Client: The target is a DUF1871 family protein from Staphylococcaceae: MAEMEKNEVNIALYQLLADWNPMHFEDKTMGDAEVYEMMDAVHQIDDVNELARKFQSIFQYSFEEKLAIEDCQKKANEALSLEGTCGL

The starting antibody Fv is: VH: EVQLVQSGAEVKKPGASVKVSCKASGYTFTKYIMHWVRQAPGQGLEWIGGIIPKVGEAKYRQKFQGRVTMTADTSTSTVYMELSSLRSEDTAVYYCARRGDPSKYSPGLGALGVWGQGTLVTVSS VL: DVQVTQSPSSLSASVGDRVTITCRSSQSATDDDGDTGLSWYLHKPGKAPQLLIYEASNLYSGVPDRFSGSGSGTDFTLTISSLQPEDFATYYCMQSLGITRTFGQGTKVEIK

Computed backbone of the complex, before any changes:
């Protein structure tokens, strides 16, 4: 029961974060490693501003591209809201 | 440990091409951009370009645009830089470089902390 | 295109001297978040460049604390508080902008 709900949350988080595709890759799966890093961060960070900085650092780490913090904040808020809606 | 090992020295004639390799080990190859930097005799360091190995996308300094091609082979963790239409002023030591990891959560804004040993390319008539 | 200029181009110094090198960029290296894509390197003939300072002022791992960096925006300084024999080299600043990297022309520090 709890495992199914965690899997459903993770599927939804993956879809949300992969669809974001802030690097604009033609093949969105090129960002999968970073999507999984963001999913892990969503599970560990409750503060939207801290989570947004983490998203920003993930992409800067991998692609040396600094995402706008406002875009990261929007996505972080969507991710935190999704986790609260889908999980126990 | 992280290592970048480059191919050996090359001697070329003007108008030829050269392809230098850089084999990476000790880290997840696809998670880092690889940069190329050169130094001609008596000159400073000059950035040539960088490639995202997982995607194969590269960006080049404009003076090299049209003469340089960077590629990556993820199965061998190797990047290549090919410079065509060589001139005597392309004589230089060519380095591959990767950003450092000053901490797990600090990307250092792309400061180049890991360097290959360099490859001397000599262009002479 | 970003242009990065160092001053001086060369200097002569003795062991124990305080050395100051400046770097100026045509575009701000400091973004709206206050993060600064400016780094400093040491380069000796026959060796690969060595990272000294990242993000304008942070000492890279294994670098002696006689090296320090400061500055923001367009103006930056590398300081060596007490020059050692191994510090005679050419020093470069570099600006990061996305994937693009732009080096200064270098400052050669020679023994007096």
């Amino acid at each position: 029961m709890a495992e199914m709900e965690k899997n459903e949350v993770n599927i939804a988080l993956y879809q949300l974060l992969a669809d974001w595709n802030p690097m604009h890759f033609e093949d969105k799966t090129m960002g999968d490693a970073e999507v999984y890093e963001m999913m892990d961060a969503v599970h560990q960070i409750d503060d939207v501003n801290e989570l947004a900085r983490k998203f920003q650092s993930i992409f800067q780490y991998s692609f040396e591209e600094k995402l706008a913090i406002e875009d990261c904040q929007k996505k972080a808020n969507e991710a935190l809201s999704l986790e609260g809606t889908c999980g126990l | 440990e992280v290592q970048l090992v480059q191919s050996g020295a090359e001697v070329k004639k003007p108008g030829a091409s050269v392809k230098v390799s850089c084999k990476a080990s000790g880290y997840t190859f696809t998670k880092y951009i690889m940069h190329w930097v050169r130094q001609a005799p008596g000159q400073g360091l000059e950035w040539i370009g960088g490639i995202i190995p997982k995607v194969g996308e590269a960006k080049y300094r404009q003076k090299f645009q049209g003469r340089v091609t960077m590629t990556a082979d993820t199965s061998t963790s190797t990047v290549y830089m090919e410079l065509s239409s060589l001139r005597s002023e392309d004589t230089a030591v060519y380095y591959c470089a990767r950003r450092g990891d000053p901490s797990k959560y600090s990307p250092g804004l792309g400061a180049l902390g890991v360097w290959g040993q360099g490859t001397l390319v000599t262009v002479s008539s | 295109d970003v242009q990065v200029t160092q001053s001086p181009s060369s200097l002569s110094a003795s062991v124990g001297d305080r050395v100051t090198i400046t770097c100026r960029s045509s575009q701000s290296a400091t973004d709206d978040d206050g993060d600064t894509g400016l780094s400093w390197y040491l380069h000796k003939p026959g060796k690969a460049p060595q990272l000294l300072i990242y993000e304008a002022s942070n000492l890279y791992s294994g670098v002696p604390d006689r090296f320090s960096g400061s500055g923001s925006g367009t103006d930056f300084t590398l300081t060596i508080s007490s020059l050692q024999p191994e510090d005679f080299a050419t020093y470069y600043c570099m600006q990061s902008l996305g994937i693009t990297r732009t080096f200064g022309q270098g400052t050669k520090v020679e023994i007096k």

Consultant: Every structure and binding outcome here is computed rather than measured.

Client: With each chain numbered sequentially, the first step is heavy I33N and K54F. Heavy Ile33 rests against target Phe63 and Glu64; heavy Lys54 contacts target Met30 and Phe63 and salt-bridges Glu34. Is predicted binding preserved?

Consultant: No, it's predicted to drop sharply, with no reliable placement on the target. Losing nonpolar contact and a charge pair may both matter. The start remains our reference, the best design so far.

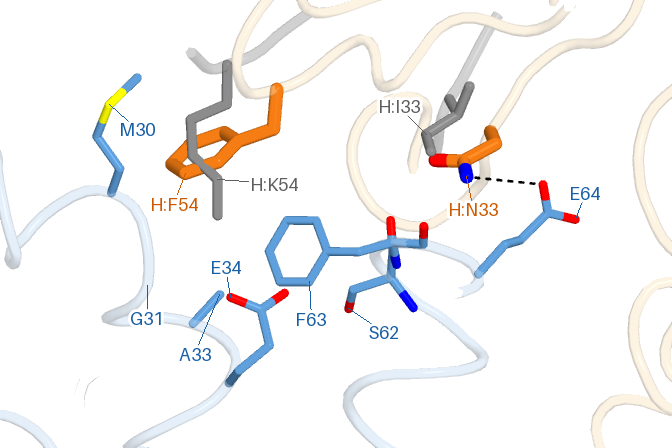
Heavy K54F and I33N, old side chains gray and new ones orange, with target Met30, Glu34, Phe63 and Glu64 in blue. Throughout, dashed lines are the polar contacts of just the one model drawn; only those that persist from model to model count as bonds in the text.

Client: How does heavy I33T with R99Q compare in predicted affinity? Heavy Arg99 hydrogen-bonds to target Tyr61's backbone and lies against Tyr61 and Glu64.

Consultant: It's predicted to fall short of the reference. Its geometry is uncertain, but added polarity beside target Phe63 and lost positive charge beside Glu64 are plausible causes.

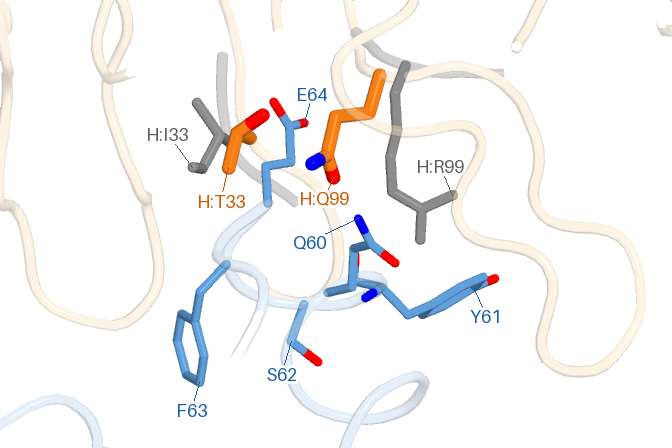
Heavy R99Q and I33T, overlaid on the reference pose, near target Tyr61, Phe63 and Glu64.

Client: Tell me whether heavy K31D with R99G makes predicted binding better or worse. Heavy Lys31 salt-bridges target Glu37.

Consultant: Far worse, as modelled, with no dependable pose. Glycine strips away arginine's reach and charge, though I can't separate that from the charge reversal.

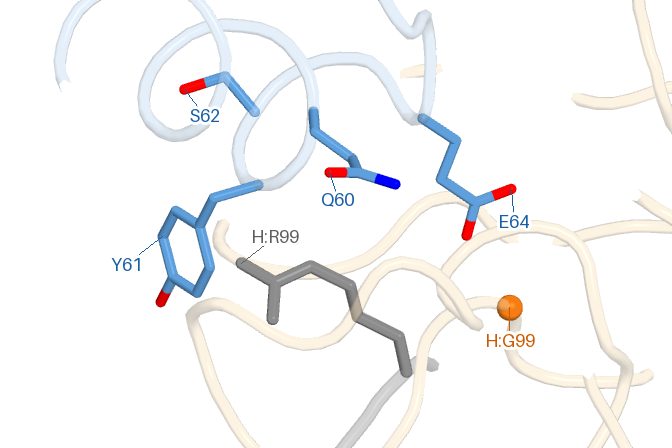
Heavy R99G beside target Tyr61 and Glu64.

Client: Does binding survive heavy I33H with light G98R? Light Gly98 only grazes target Glu64 and Glu65.

Consultant: No, computed binding is greatly reduced, and the contacts are unresolved. Histidine may suit target Phe63 less well than isoleucine, and arginine may be too bulky despite the nearby acids.

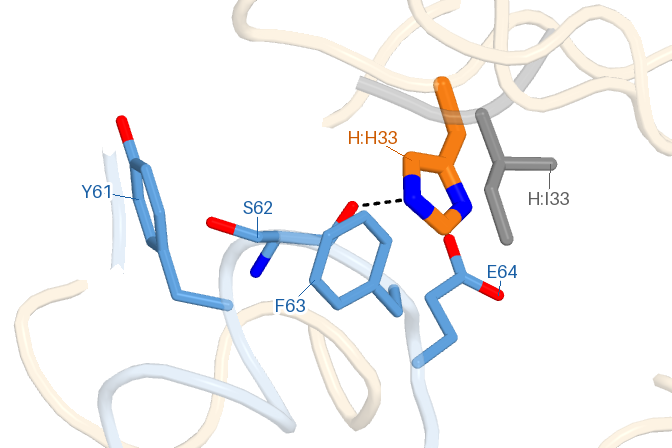
Heavy I33H beside target Phe63 and Glu64.

Client: How does heavy V55I with R99G compare with the reference? Heavy Val55 sits against target Phe25 and Met30.

Consultant: Its predicted affinity falls far short, and its placement is unreliable. Valine to isoleucine is a mild mutation, so I suspect the missing arginine.

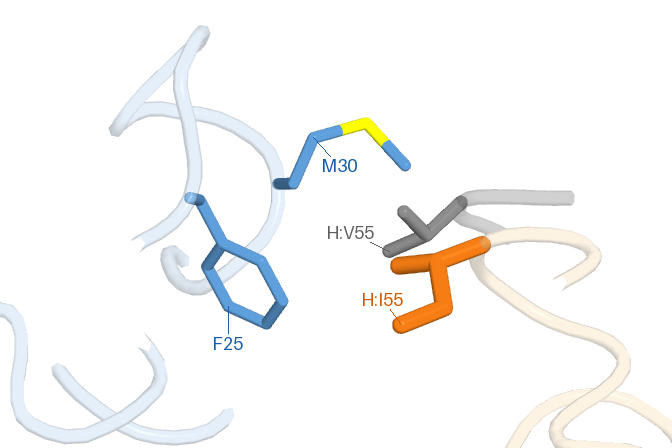
Heavy V55I beside target Phe25 and Met30.

Client: Do heavy K31S, R99E and D101Y leave binding better or worse? Heavy Asp101 hydrogen-bonds to target Tyr61.

Consultant: Much worse, by prediction. No trustworthy structure emerges, but an acid replacing heavy Arg99 could repel target Glu64, and the other mutations disturb polar contacts.

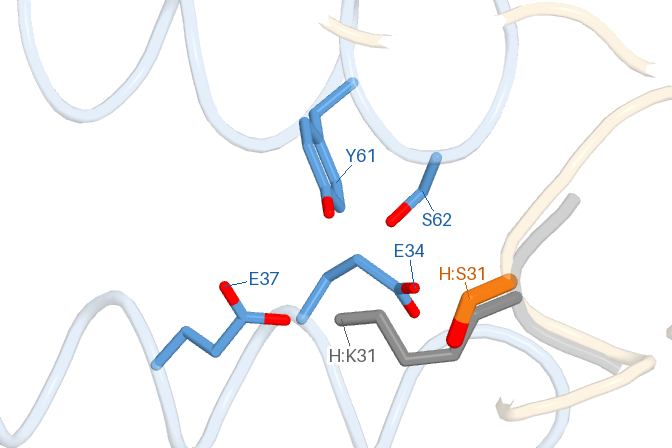
Heavy K31S, overlaid on the reference pose, near target Glu34, Glu37 and Tyr61.

Client: Is binding preserved with heavy D101I, P107Q and L109F? Heavy Pro107 leans on target Tyr61, and heavy Leu109 on target Gln60.

Consultant: No, it's predicted to weaken, and the pose is uncertain. Three mutations in heavy CDR3 may upset that loop's fit; none can be blamed individually.

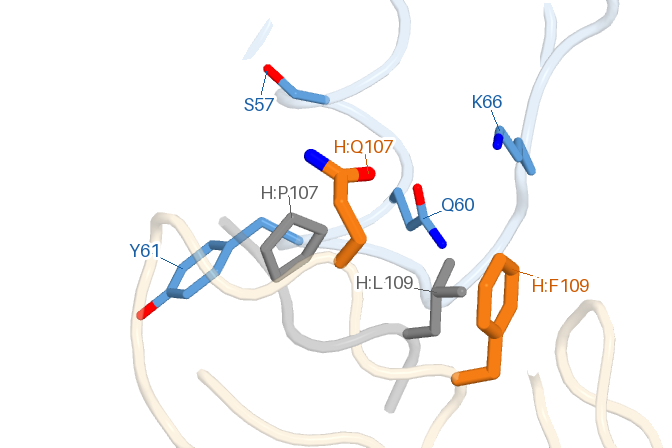
Heavy P107Q and L109F near target Gln60, Tyr61 and Lys66.

Client: I'd like to know how heavy V55I with light I99M compares. Light Ile99 just brushes target Glu64.

Consultant: It's predicted to outperform the reference, so both mutations carry forward. Heavy Ile55 still meets target Phe25 and Met30, while light Met99 skims target Phe63, Glu64 and Glu65. Heavy Glu57 replaces heavy Lys54 against target Met30, and heavy Lys31 loses its salt bridge. Better nonpolar filling may explain the gain, through either mutation.

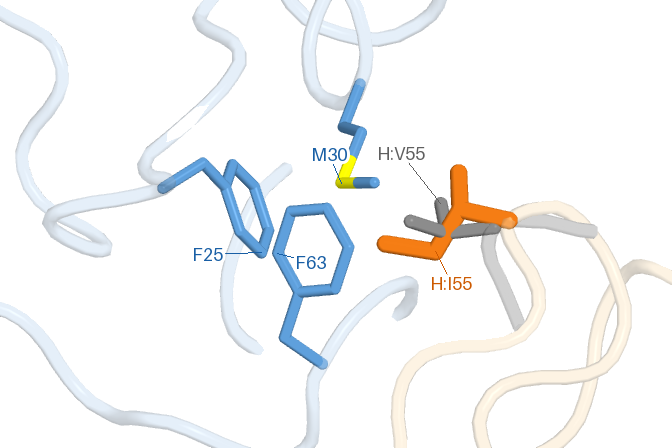
Heavy V55I, with the old binder overlaid on the new pose, near target Phe25, Met30 and Phe63.

Client: Is binding better or worse with heavy I33W and Y105I plus light G98P? Heavy Tyr105 makes only glancing contact with target Tyr61.

Consultant: Far worse in the model, with no credible pose. Tryptophan may crowd target Phe63, and proline may distort light CDR3.

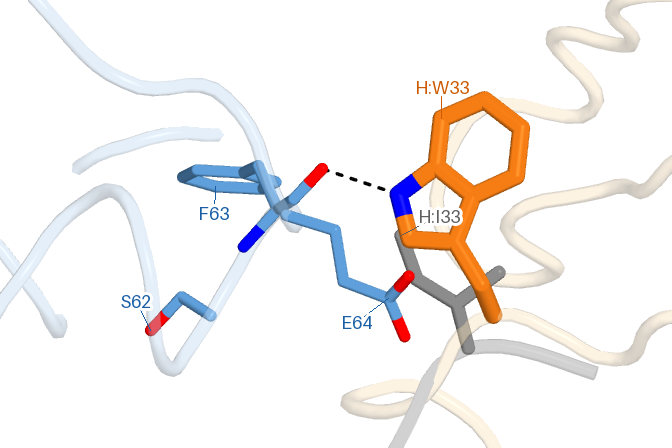
Heavy I33W beside target Phe63 and Glu64.

Client: Is binding preserved with heavy R99Q and L109W? Heavy Arg99 now also salt-bridges target Glu64, while heavy Leu109 scarcely reaches target Gln60 and Lys66.

Consultant: No, predicted binding falls steeply. The pose moves, with heavy Trp109 against target Gln60 and Lys66. Heavy Gln99 only hydrogen-bonds to target Glu64, and heavy His35 loses its bond there. The added bulk apparently can't replace arginine's interactions.

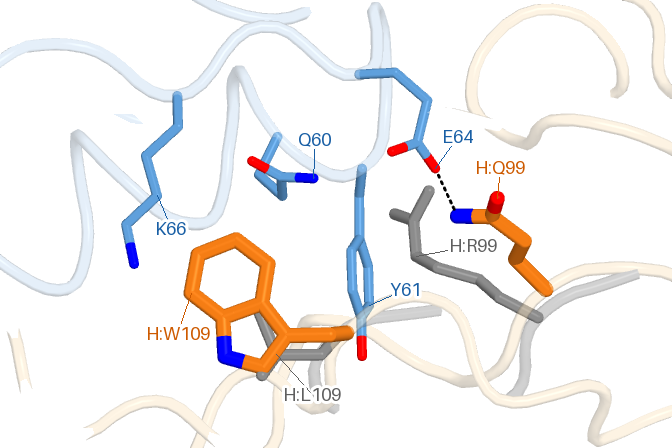
Heavy R99Q and L109W, with the old binder overlaid on the new pose, near target Gln60, Tyr61, Glu64 and Lys66.

Client: How does heavy K54L with light G98H and R101S compare? Heavy Lys54 pairs with target Glu34, and light Arg101 with target Glu64.

Consultant: Its computed affinity falls far short of the reference. In a shifted pose, heavy Leu54 lies against target Met30 and Phe63, but neither new light residue holds a contact. Heavy Arg99 loses its salt bridge too. The lost charge pairs probably outweigh those gained by heavy Lys31.

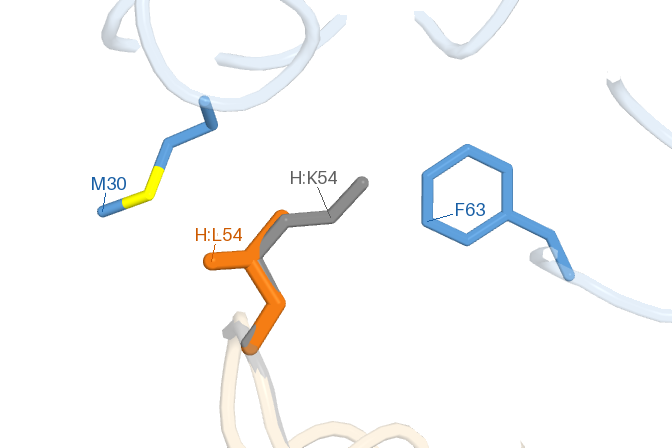
Heavy K54L, with the old binder overlaid on the new pose, near target Met30 and Phe63.

Client: Tell me whether heavy Y32F and I33V with light T100I help or hurt. Neither heavy Tyr32 nor light Thr100 consistently touches the target in the reference.

Consultant: Neither; predicted binding looks about equal, so the reference stays. The pose moves and heavy Phe32 grazes target Tyr61. Heavy Val33 keeps the contacts with target Phe63 and Glu64, suggesting that a compact aliphatic residue suffices.

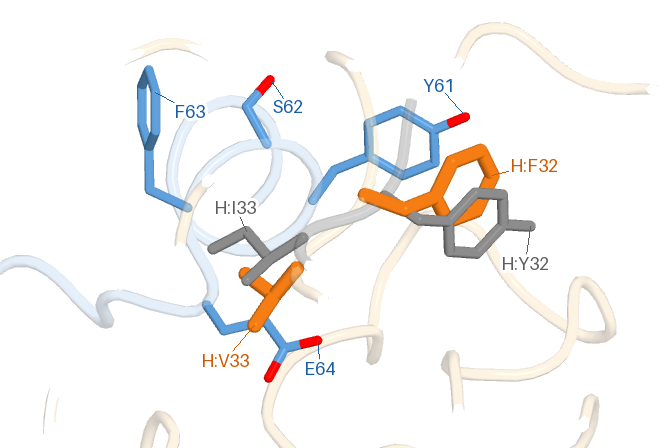
Heavy I33V and Y32F near target Tyr61, Phe63 and Glu64.

Client: Is binding preserved with heavy K31I and R99H? Heavy Lys31 now only brushes target Tyr61.

Consultant: No, it's predicted to be much weaker, without a reliable pose. Histidine is shorter than arginine and mostly neutral, so it probably pairs poorly with target Glu64.

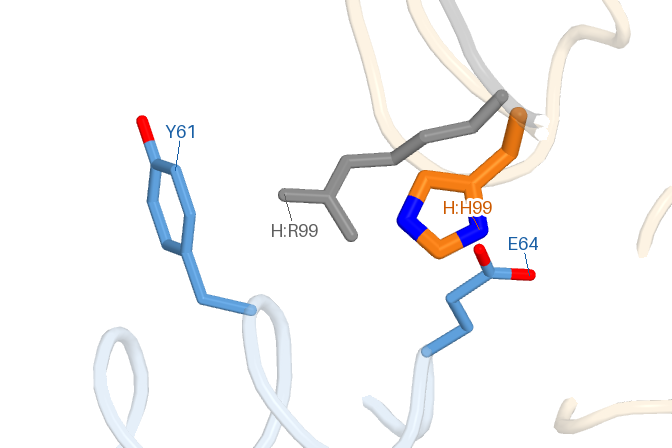
Heavy R99H, overlaid on the reference pose, near target Tyr61 and Glu64.

Client: How does heavy K31D with Y105D compare? Both old residues touch target Tyr61 only faintly.

Consultant: It's predicted to outperform the reference, and both mutations are kept. Heavy Asp31 rests against target Tyr61 and hydrogen-bonds to it, while heavy Asp105 has no lasting contact. That bond may help, though the mutations aren't separated. It also suggests that R99G was the problem in the earlier K31D step.

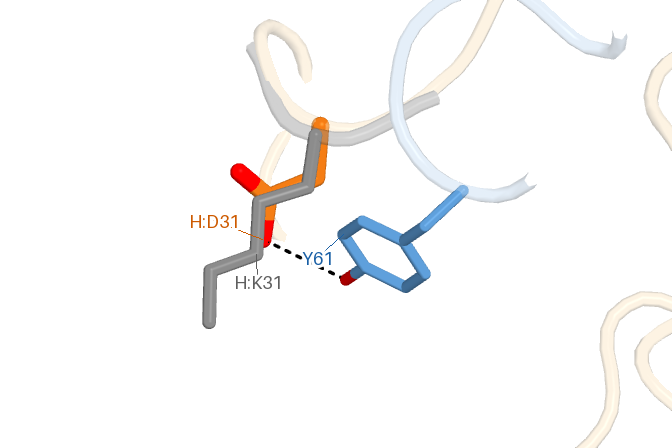
Heavy K31D beside target Tyr61.

Client: Do the reversions heavy D31K and I55V and light M99I leave binding better or worse? Heavy Asp31 and Ile55 hold the contacts you described, and light Met99 now makes a backbone hydrogen bond with target Glu65.

Consultant: Far worse, as computed. Heavy Val55 still meets target Phe25 and Met30, but heavy Lys31 and light Ile99 merely skim the target. Losing their predecessors' hydrogen bonds may explain the drop. Heavy Y105D alone evidently can't sustain the gains.

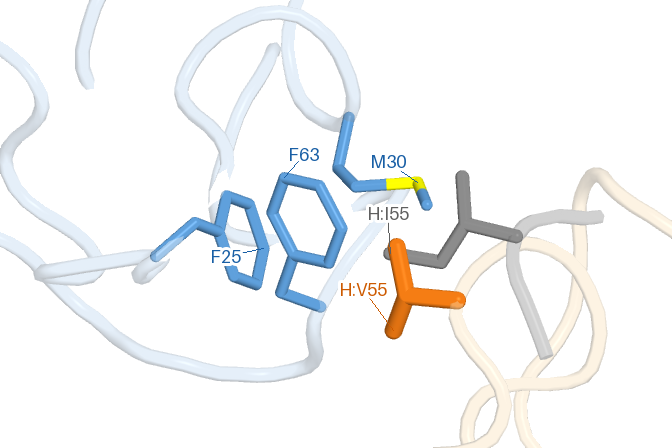
Heavy I55V near target Phe25, Met30 and Phe63.

Client: Is binding preserved with heavy P107L plus light D32S and D33L? Heavy Pro107 now rests on target Gln60, and light Asp32 sits near target Glu70. Light Asp33 salt-bridges target Arg53 and Lys66, hydrogen-bonds to Gln56 and touches Ile69.

Consultant: Preserved and improved, by prediction, making this the reference. Heavy Leu107 covers target Gln60 and Tyr61, light Ser32 hydrogen-bonds to target Glu70, and light Leu33 lies against target Ile69. Relieved repulsion and added nonpolar contact plausibly outweigh the lost salt bridges.

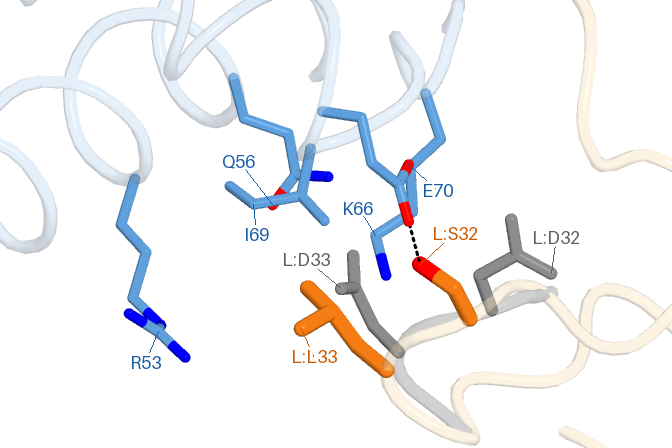
Light D33L and D32S near target Arg53, Gln56, Lys66, Ile69 and Glu70.

Client: How does heavy L107G with light L97W compare? Light Leu97 shares a backbone-to-backbone hydrogen bond with target Lys66.

Consultant: Its predicted affinity falls far short, and its placement is unresolved. Glycine presumably gives up leucine's contact with target Gln60 and Tyr61, while tryptophan may displace the backbone bond.

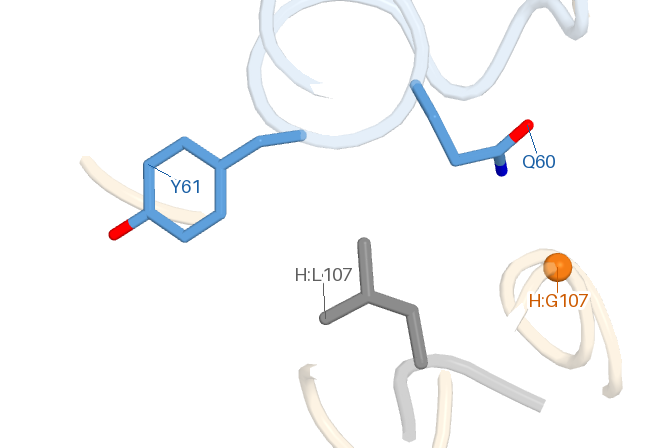
Heavy L107G, overlaid on the reference pose, near target Gln60 and Tyr61.

Client: Which design comes out best overall?

Consultant: The one carrying heavy K31D, V55I, Y105D and P107L with light D32S, D33L and I99M. It's predicted to bind far better than the start, with a confidently modelled interface: VH: EVQLVQSGAEVKKPGASVKVSCKASGYTFTDYIMHWVRQAPGQGLEWIGGIIPKIGEAKYRQKFQGRVTMTADTSTSTVYMELSSLRSEDTAVYYCARRGDPSKDSLGLGALGVWGQGTLVTVSS VL: DVQVTQSPSSLSASVGDRVTITCRSSQSATDSLGDTGLSWYLHKPGKAPQLLIYEASNLYSGVPDRFSGSGSGTDFTLTISSLQPEDFATYYCMQSLGMTRTFGQGTKVEIK

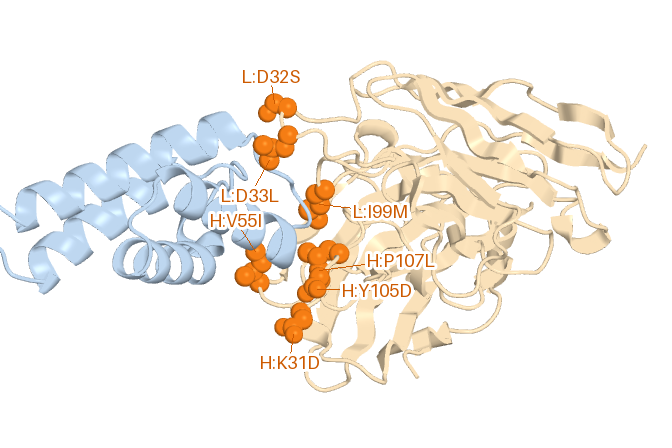
The final complex, target pale blue and binder pale orange, with side chains that differ from the start as orange spheres.

Client: What does this target want from a binder?

Consultant: The predictions favor surrounding target Glu64 with heavy Arg99, light Arg101 and a hydrogen bond from heavy His35. Further charge pairs join heavy Lys54 to target Glu34, and light Asp31 and Asp35 to target Lys66.

They also favor aliphatic side chains: isoleucine or valine at heavy 33, alongside heavy Ile52, on target Phe63; heavy Ile55 on target Phe25 and Met30; heavy Leu107 on target Gln60 and Tyr61; and light Leu33 on target Ile69. Short polar residues suit target Tyr61 and Glu70, at heavy 31 and light 32 respectively, while light Leu97 and Met99 make backbone bonds along target Glu64 to Lys66.

Avoid replacing heavy Arg99, putting polar or bulky residues at heavy 33, or leaving an acid beside target Glu70, and be wary of changing light Gly98. Every step combines mutations, so these single-position preferences remain inferences.